Side-chain swaps in a minibinder against UPF0102 protein COCCU_08905

The target was the UPF0102 protein COCCU_08905 from Corynebacterium occultum, with the sequence: MGDQHNRRVMLGKQGEAYTADFYRERGAEIIGRNISYPIGEIDIIAREPDGTCVFIEVKTRSTLDFGGAESVTPAKRRRIRAAAARWLGERSGPAKAGVNIRFDVMLLVSNQQGGFHIDLIEGI

The starting design was a 93-residue minibinder with the sequence: QVVTMDIYLPDEGDLSISFEARLLGDRVPINVEINDQSMLFFVDIKELLKNKESVIKDVFKKVKDYISKDIFFKYFSQFLDKVIKELGLEKYN

Backbone model:
Amino acid sequence: MGDQHNRRVMLGKQGEAYTADFYRERGAEIIGRNISYPIGEIDIIAREPDGTCVFIEVKTRSTLDFGGAESVTPAKRRRIRAAAARWLGERSGPAKAGVNIRFDVMLLVSNQQGGFHIDLIEGI
Amino acid sequence: QVVTMDIYLPDEGDLSISFEARLLGDRVPINVEINDQSMLFFVDIKELLKNKESVIKDVFKKVKDYISKDIFFKYFSQFLDKVIKELGLEKYN
Repeated sequence: MGDQHNRRVMLGKQGEAYTADFYRERGAEIIGRNISYPIGEIDIIAREPDGTCVFIEVKTRSTLDFGGAESVTPAKRRRIRAAAARWLGERSGPAKAGVNIRFDVMLLVSNQQGGFHIDLIEGI
Repeated sequence: QVVTMDIYLPDEGDLSISFEARLLGDRVPINVEINDQSMLFFVDIKELLKNKESVIKDVFKKVKDYISKDIFFKYFSQFLDKVIKELGLEKYN
């Protein structure tokens, strides 16, 4: 039966939606979702009121047991940075004047009451 | 392939500088990070080879509030030389 697969897909979609709302409530506009290239992936792209483009990876889990703190590795940083450069390059002409950027990781752990416990790692 | 340069200047108010570049088609996206401010610039390879100083001036106009001209020109010029060498950009002449 595909029920466990469907639950994982729905949890991921809920985590993404929660994250998008989180940034919107802080004043950002969501300007991209689910960007995938061979060189890397970006779950959400948000523009903050000051013009900063934030590239966000969302990780959603259904349990509080992480097996230890999840770290941001140099390889992960390289992949999202490569994807971000490509995404911005596709939308910018040669005369683009420079864009303030940031990379965030949002870790969401589903609780029993329809919400999430969040752990946000900003910058880098 | 990524080219990087990281500089820390404690005597300049704990100034932290990080440059990162990679090749993307006929352009070089360059990330310039000064303390907690990060900007991404797209630099044309042929323009970089033809007039490196013009590229430095154009980028400086956007970061001048965060770094002095002397410090930026010194280190960014060194970085661009490293980029040209390590990414093999001379073949685009």

All structures and effects on binding described here were computed, and none was measured in a laboratory.

The site comprised a target helix carrying R81, A82, A85, L88 and G89, a loop running through A97 and G98, and a strand carrying V99, N100, I101 and F103. In the starting model, the binder's fourth strand paired with this strand through backbone hydrogen bonds from S38 to target I101 and from L40 to target V99. Binder L40 and F42 faced the helix, as did R22, R27 and P29, while M39, F41 and K62 lay against the loop. Each variant was made from the baseline, the best design up to that point.

Swapping E to Q at position 20 produced looser predicted binding than the starting design. E20, on the binder's second strand, had only grazed target R81, yet the glutamine variant could not be placed reliably on the target. Glutamine keeps the shape of glutamate without its charge, so an attraction to R81 may have been lost.

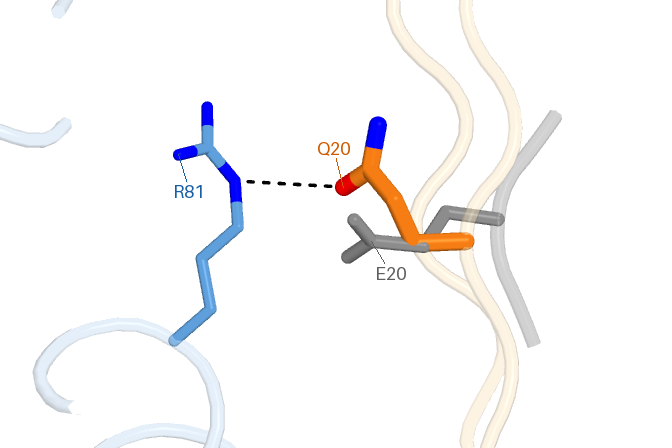
The swap of E to Q at position 20 is shown beside target R81, with the old side chain gray, the new one orange and the target's residues blue. Here and below, any dashes link polar atoms that lie close in one sampled model; some don't hold up in repeat predictions, and the text doesn't count them.

Predicted binding deteriorated after a swap of R to Q at position 27. The arginine, on the binder's third strand, had donated a hydrogen bond to the backbone of target G89, and without it the arrangement of the complex was uncertain. Glutamine can also donate hydrogen bonds, but it is neutral and may have been too short.

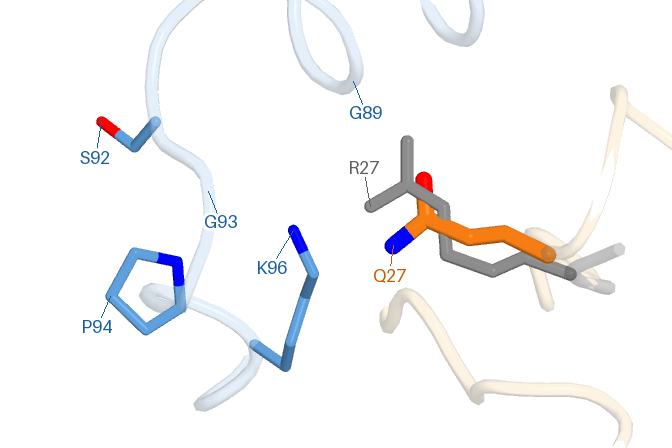
R to Q at position 27 is shown with target G89, S92, G93, P94 and K96.

Relative to the baseline, P to R at position 29 seemed to disfavor the modelled complex. The proline had rested on target A85 from the third strand, and the variant had no dependable binding geometry. A long, charged side chain plausibly fitted poorly so close to an arginine-rich helix.

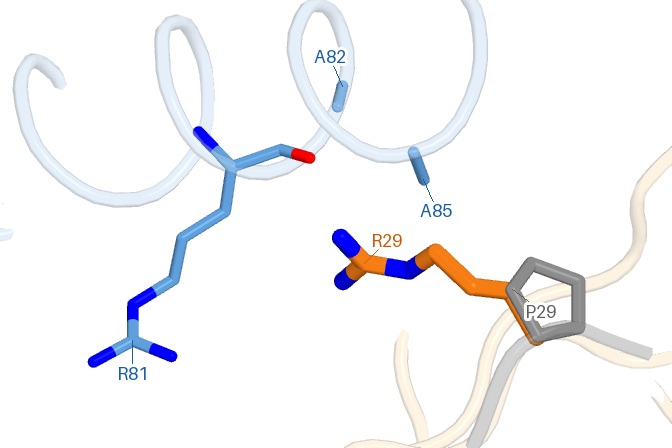
P to R at position 29 is laid onto the earlier design's pose, near target R81, A82 and A85.

A swap of Q to H at position 37 brought an increase in predicted binding, and this variant became the baseline. Neither residue at this fourth-strand position touched the target consistently, and the neighboring S38 lost its packing against target I101. The contacts did not explain the gain.

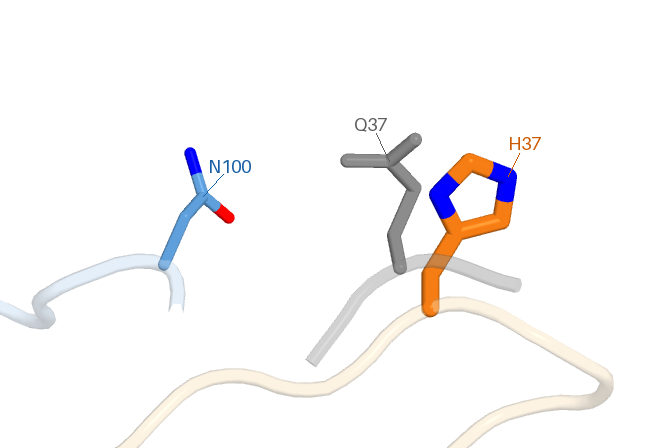
Q to H at position 37 is shown near target N100.

With M to A at position 39 and K to L at position 62, predicted binding was far weaker than for the baseline. M39 had covered target G98, V99 and N100, whereas alanine only brushed the target strand. Position 62, in the binder's second helix, shifted its contact from target A97 to G98. Target R81 gained a salt bridge from E20 and packing from N31, without rescuing the variant. The lost methionine surface was a plausible cause, although neither swap was tested alone.

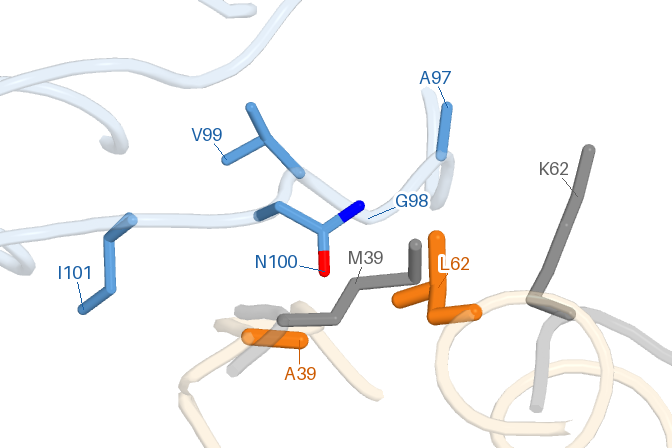
M to A at position 39 and K to L at position 62 are shown with target residues A97 through I101.

Combining R to Y at position 27 with K to V at position 62 produced much looser computed binding. In the baseline, R27 had bonded to the backbone of target G89 and G93, and K62 had leaned on target A97. The variant's placement was too uncertain to show what either replacement did.

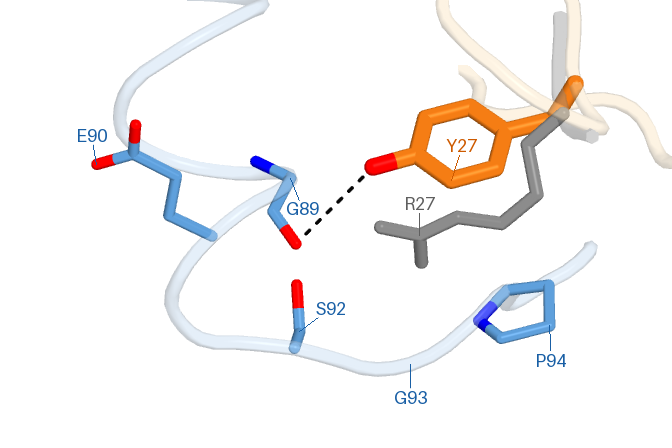
R to Y at position 27 is shown with target G89, E90, S92, G93 and P94.

Modelled binding deteriorated sharply after L to G at position 40, and no trustworthy complex emerged. The leucine had lain against target A85, L88 and I101, bridging helix and strand, while its backbone paired with V99. Glycine removes that hydrophobic bulk and makes a strand more flexible, so both packing and pairing probably suffered.

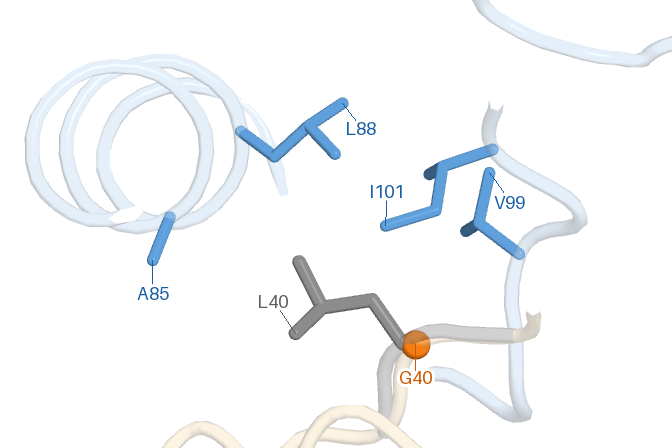
L to G at position 40 is laid onto the earlier design's pose, among target A85, L88, V99 and I101.

Together, F to V at position 41 and F to Y at position 42 seemed strongly to disfavor the predicted complex, leaving its geometry unresolved. F41 had covered target G98, and F42 had met target L88 and G89. Flat rings suit the backbone exposed at glycines, so losing one ring or adding a hydroxyl to the other could have been responsible.

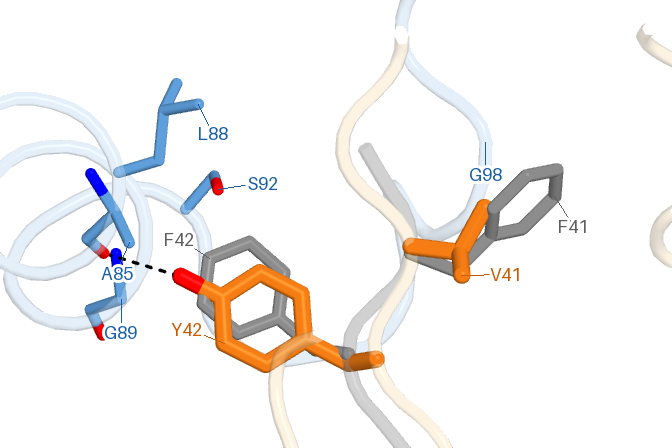
F to V at position 41 and F to Y at position 42 are shown with target A85, L88, G89, S92 and G98.

For S to E at position 38, the change in predicted binding was a large increase. Glutamate kept the serine's backbone hydrogen bond with target I101, added a salt bridge to target R81, and packed against I101 and F103. Elsewhere, binder E33 formed a salt bridge with target R77, and F42 reached target A95. Glutamate probably suited this spot because its methylene groups could lie on hydrophobic residues while its carboxylate met the arginine. The new baseline carried H37 and E38.

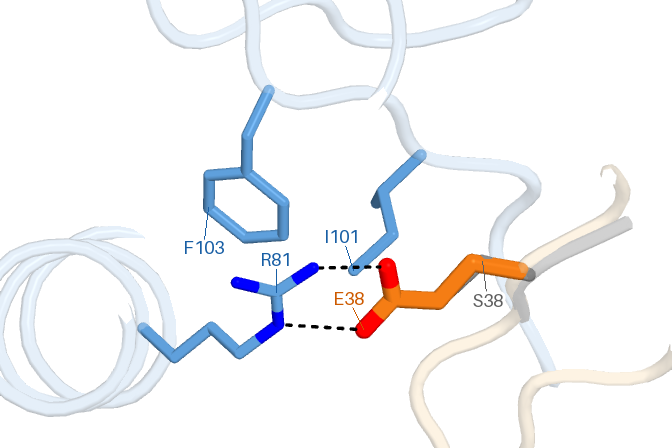
S to E at position 38 is shown with target R81, I101 and F103.

With E to M at position 38 and F to H at position 42, binding was expected to be far weaker than for this baseline. Methionine preserved the backbone bond and the packing on target I101 and F103, but the salt bridge to R81 disappeared, as did that between E33 and target R77. Histidine stayed on the target helix and bonded to the backbone of A85 and G89, but no longer reached A95. Binder L24 also gained contact with target R86. The new contacts apparently could not offset the lost charge, the more polar ring, or both.

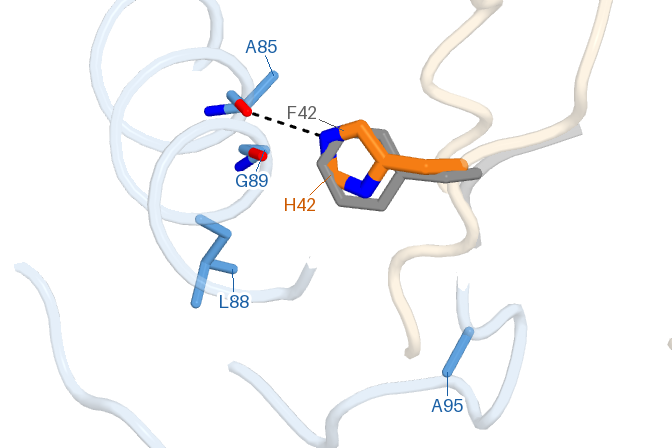
F to H at position 42 is shown with target A85, L88, G89 and A95.

Pairing R to L at position 22 with L to A at position 40 gave much looser predicted binding and no well-defined complex. R22, in a binder loop, had bonded to the backbone of target R78 and touched A82. Shortening L40 would withdraw it from target A85, L88 and I101, consistent with the glycine result, although position 22 may have contributed.

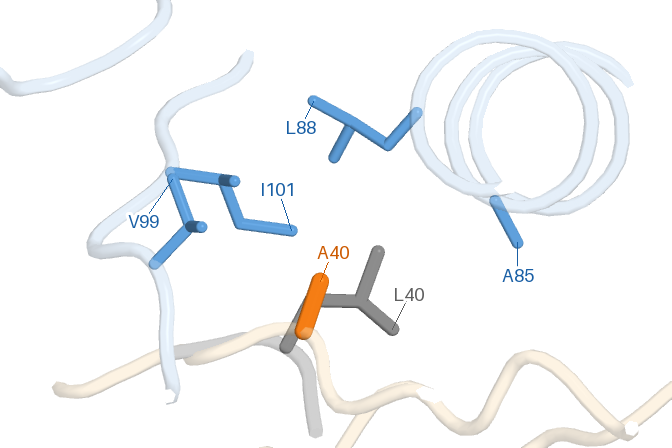
L to A at position 40 is shown with target A85, L88, V99 and I101.

Computed binding deteriorated greatly after P to M at position 29 and F to Y at position 41. The original residues had sat against target A85 and G98, respectively, and the variant could not be positioned with confidence. Both swaps added bulk opposite very small residues, where there may have been little room.

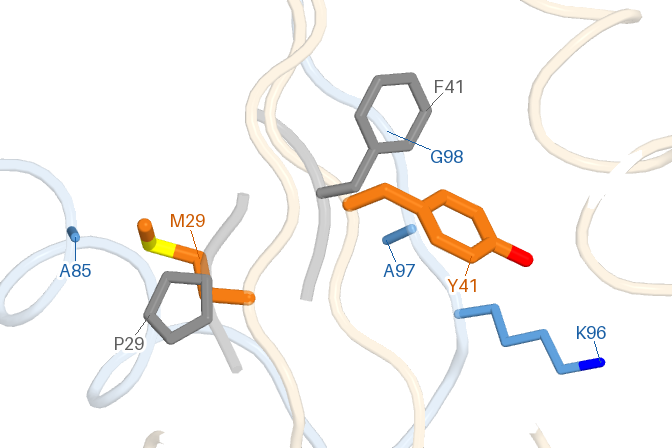
P to M at position 29 and F to Y at position 41 are shown with target A85, K96, A97 and G98.

Relative to the baseline, V to S at position 2 with F to M at position 41 appeared heavily to disfavor the modelled complex. Position 2, in a binder loop, only skimmed target R78 with either residue. M41 kept the contact with target G98 and added K96, but binder M39 came away from target V99 and N100. The ring at position 41 may therefore have helped to seat M39, though its effect was not isolated.

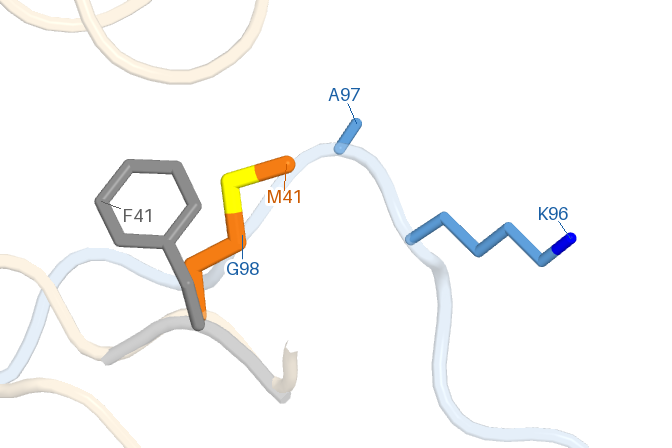
F to M at position 41 is shown with target K96, A97 and G98.

The swap of D to N at position 14 brought a large decrease in predicted binding and left the binder's placement in doubt. D14, on the second strand, had made no lasting contact with the target, so the interface offered no explanation.

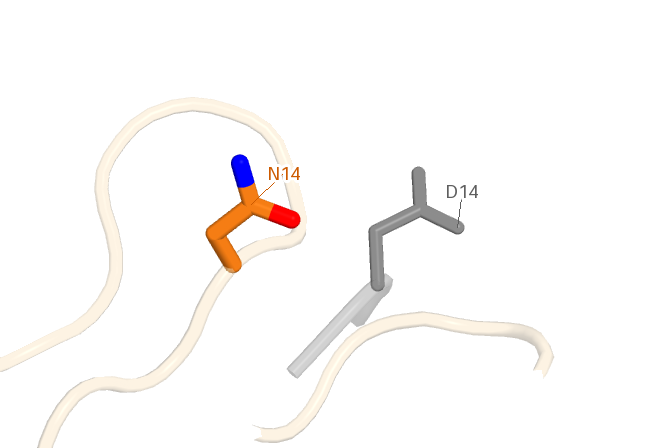
D to N at position 14 is laid onto the earlier design's pose, with no target residue close enough to be drawn.

With P to M at position 29 and K to M at position 62, modelled binding was far weaker than for the baseline, and no reliable arrangement was found. P29 had rested on target A85, whereas K62 by now scarcely reached target A97. This second setback involving M29 cast suspicion on the loss of proline, but both came with another swap.

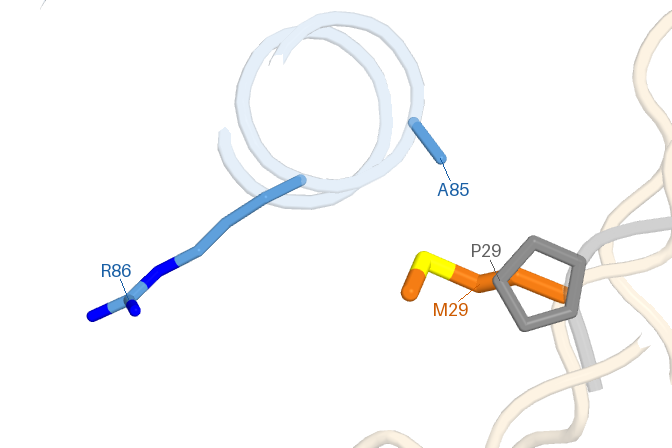
P to M at position 29 is shown with target A85 and R86.

Swapping E to K at position 38 and F to Y at position 42 produced much looser predicted binding. Lysine kept the contacts with target I101 and bonded to the backbone of G123, but gave up F103 and the R81 salt bridge. Tyrosine, like histidine earlier, bonded to the backbone of target A85 and G89 and lost A95. Binder E47 gained contact with target K96, while E33 parted from target R77 and L40 from target L88. Repulsion between lysine and R81, or crowding by the added hydroxyl, could each have contributed.

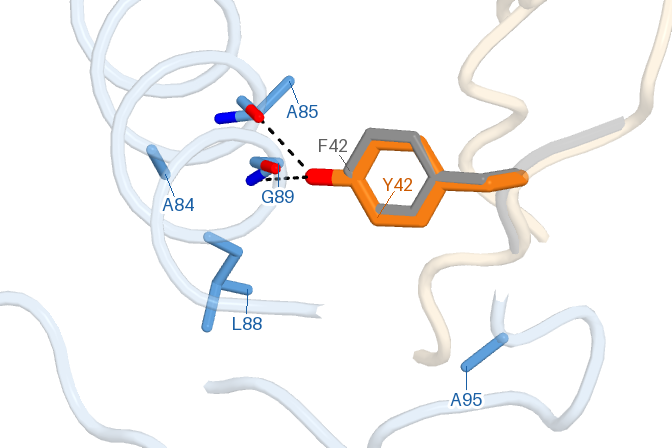
F to Y at position 42 is shown with target A84, A85, L88, G89 and A95.

Predicted binding deteriorated severely after R to K at position 27, and the complex became ill defined. R27 had bonded to the backbone of target G89. Since lysine retained the charge and, like glutamine, still fell short, the reach and hydrogen-bonding geometry of arginine's guanidinium group were probably what mattered.

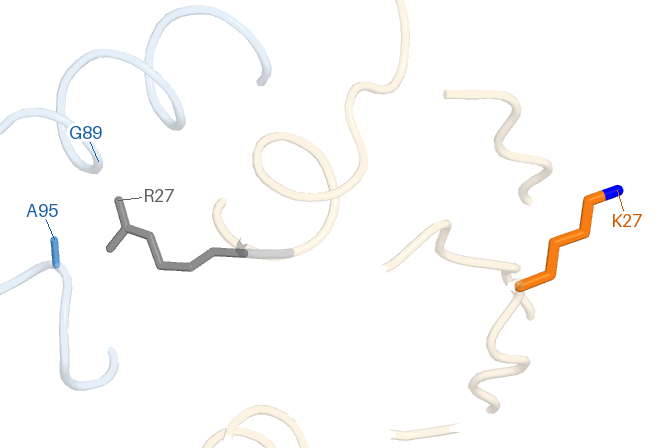
R to K at position 27 is laid onto the earlier design's pose, near target G89 and A95.

On its own, F to V at position 42 seemed strongly to disfavor complex formation in the prediction, which gave no secure placement. The phenylalanine had spanned target A85, L88, G89 and A95. Valine is hydrophobic and well suited to strands, but was presumably too small to cover this patch.

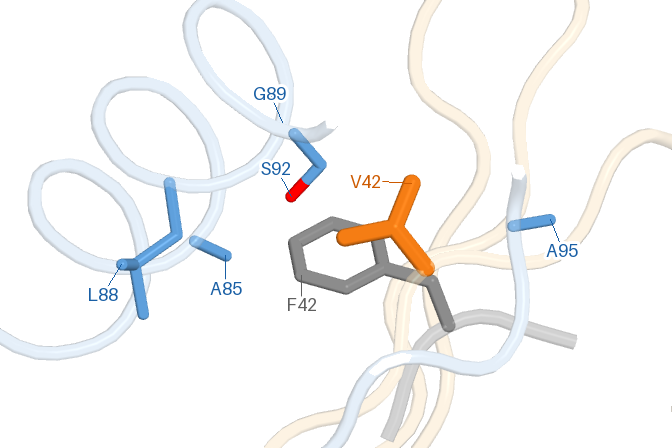
F to V at position 42 is shown with target A85, L88, G89, S92 and A95.

For R to M at position 22 with N to F at position 31, the computed change in binding was an increase, and both swaps were kept. Methionine maintained contact with target A82 but lost the hydrogen bond to the R78 backbone. On the third strand, N31 had only brushed target R81, I101 and F103, whereas phenylalanine packed against these and A85. R27 gained packing on target G89, while E33, E38 and F42 lost their contacts with target R77, F103 and A95, respectively. Filling the space between helix and strand was a likely benefit, but the two swaps were not separated.

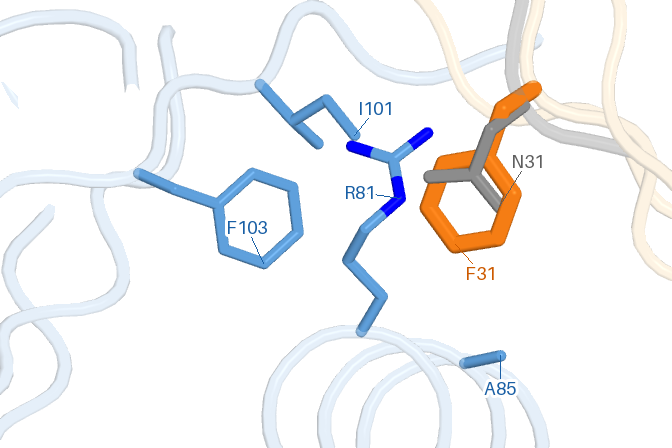
N to F at position 31 is shown with target R81, A85, I101 and F103.

This variant, carrying M22, F31, H37 and E38, was the best overall, with far better predicted binding than the start. Its confidently modelled interface also included a salt bridge from E20 to target R81 and packing of L24 against target R86.

Its sequence was: QVVTMDIYLPDEGDLSISFEAMLLGDRVPIFVEINDHEMLFFVDIKELLKNKESVIKDVFKKVKDYISKDIFFKYFSQFLDKVIKELGLEKYN

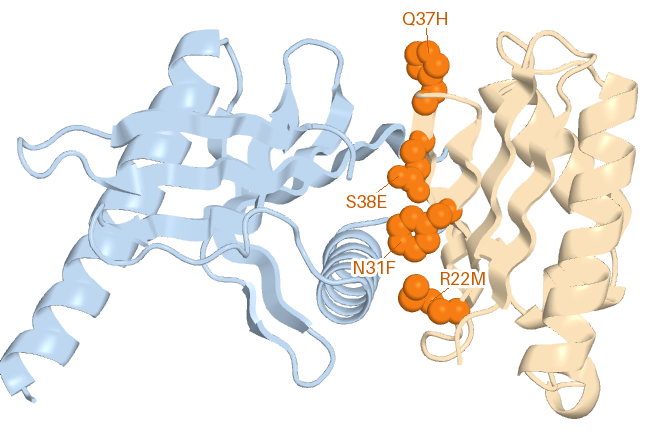
The whole final complex is shown with the target pale blue, the binder pale orange and the side chains that differ from the start as orange spheres.

Against this target, the predictions favored a binder strand that paired with V99 and I101 and set hydrophobic side chains against the adjoining helix. Leucine at binder position 40 and phenylalanine at 42 were central, and shrinking either was very costly. Glutamate was preferred at binder positions 38 and 20, beside target R81, as were arginine at 27 for the G89 backbone and compact proline at 29 opposite A85. Support for binder M22 and F31, and for M39, F41 and K62 along the target loop, came only from paired swaps, while the preferences for H37 and D14 went unexplained. The predictions argued against removing negative charge near R81, replacing R27 even with lysine, and, less certainly, placing polar rings at position 42, where added hydrogen bonds never came with a better design.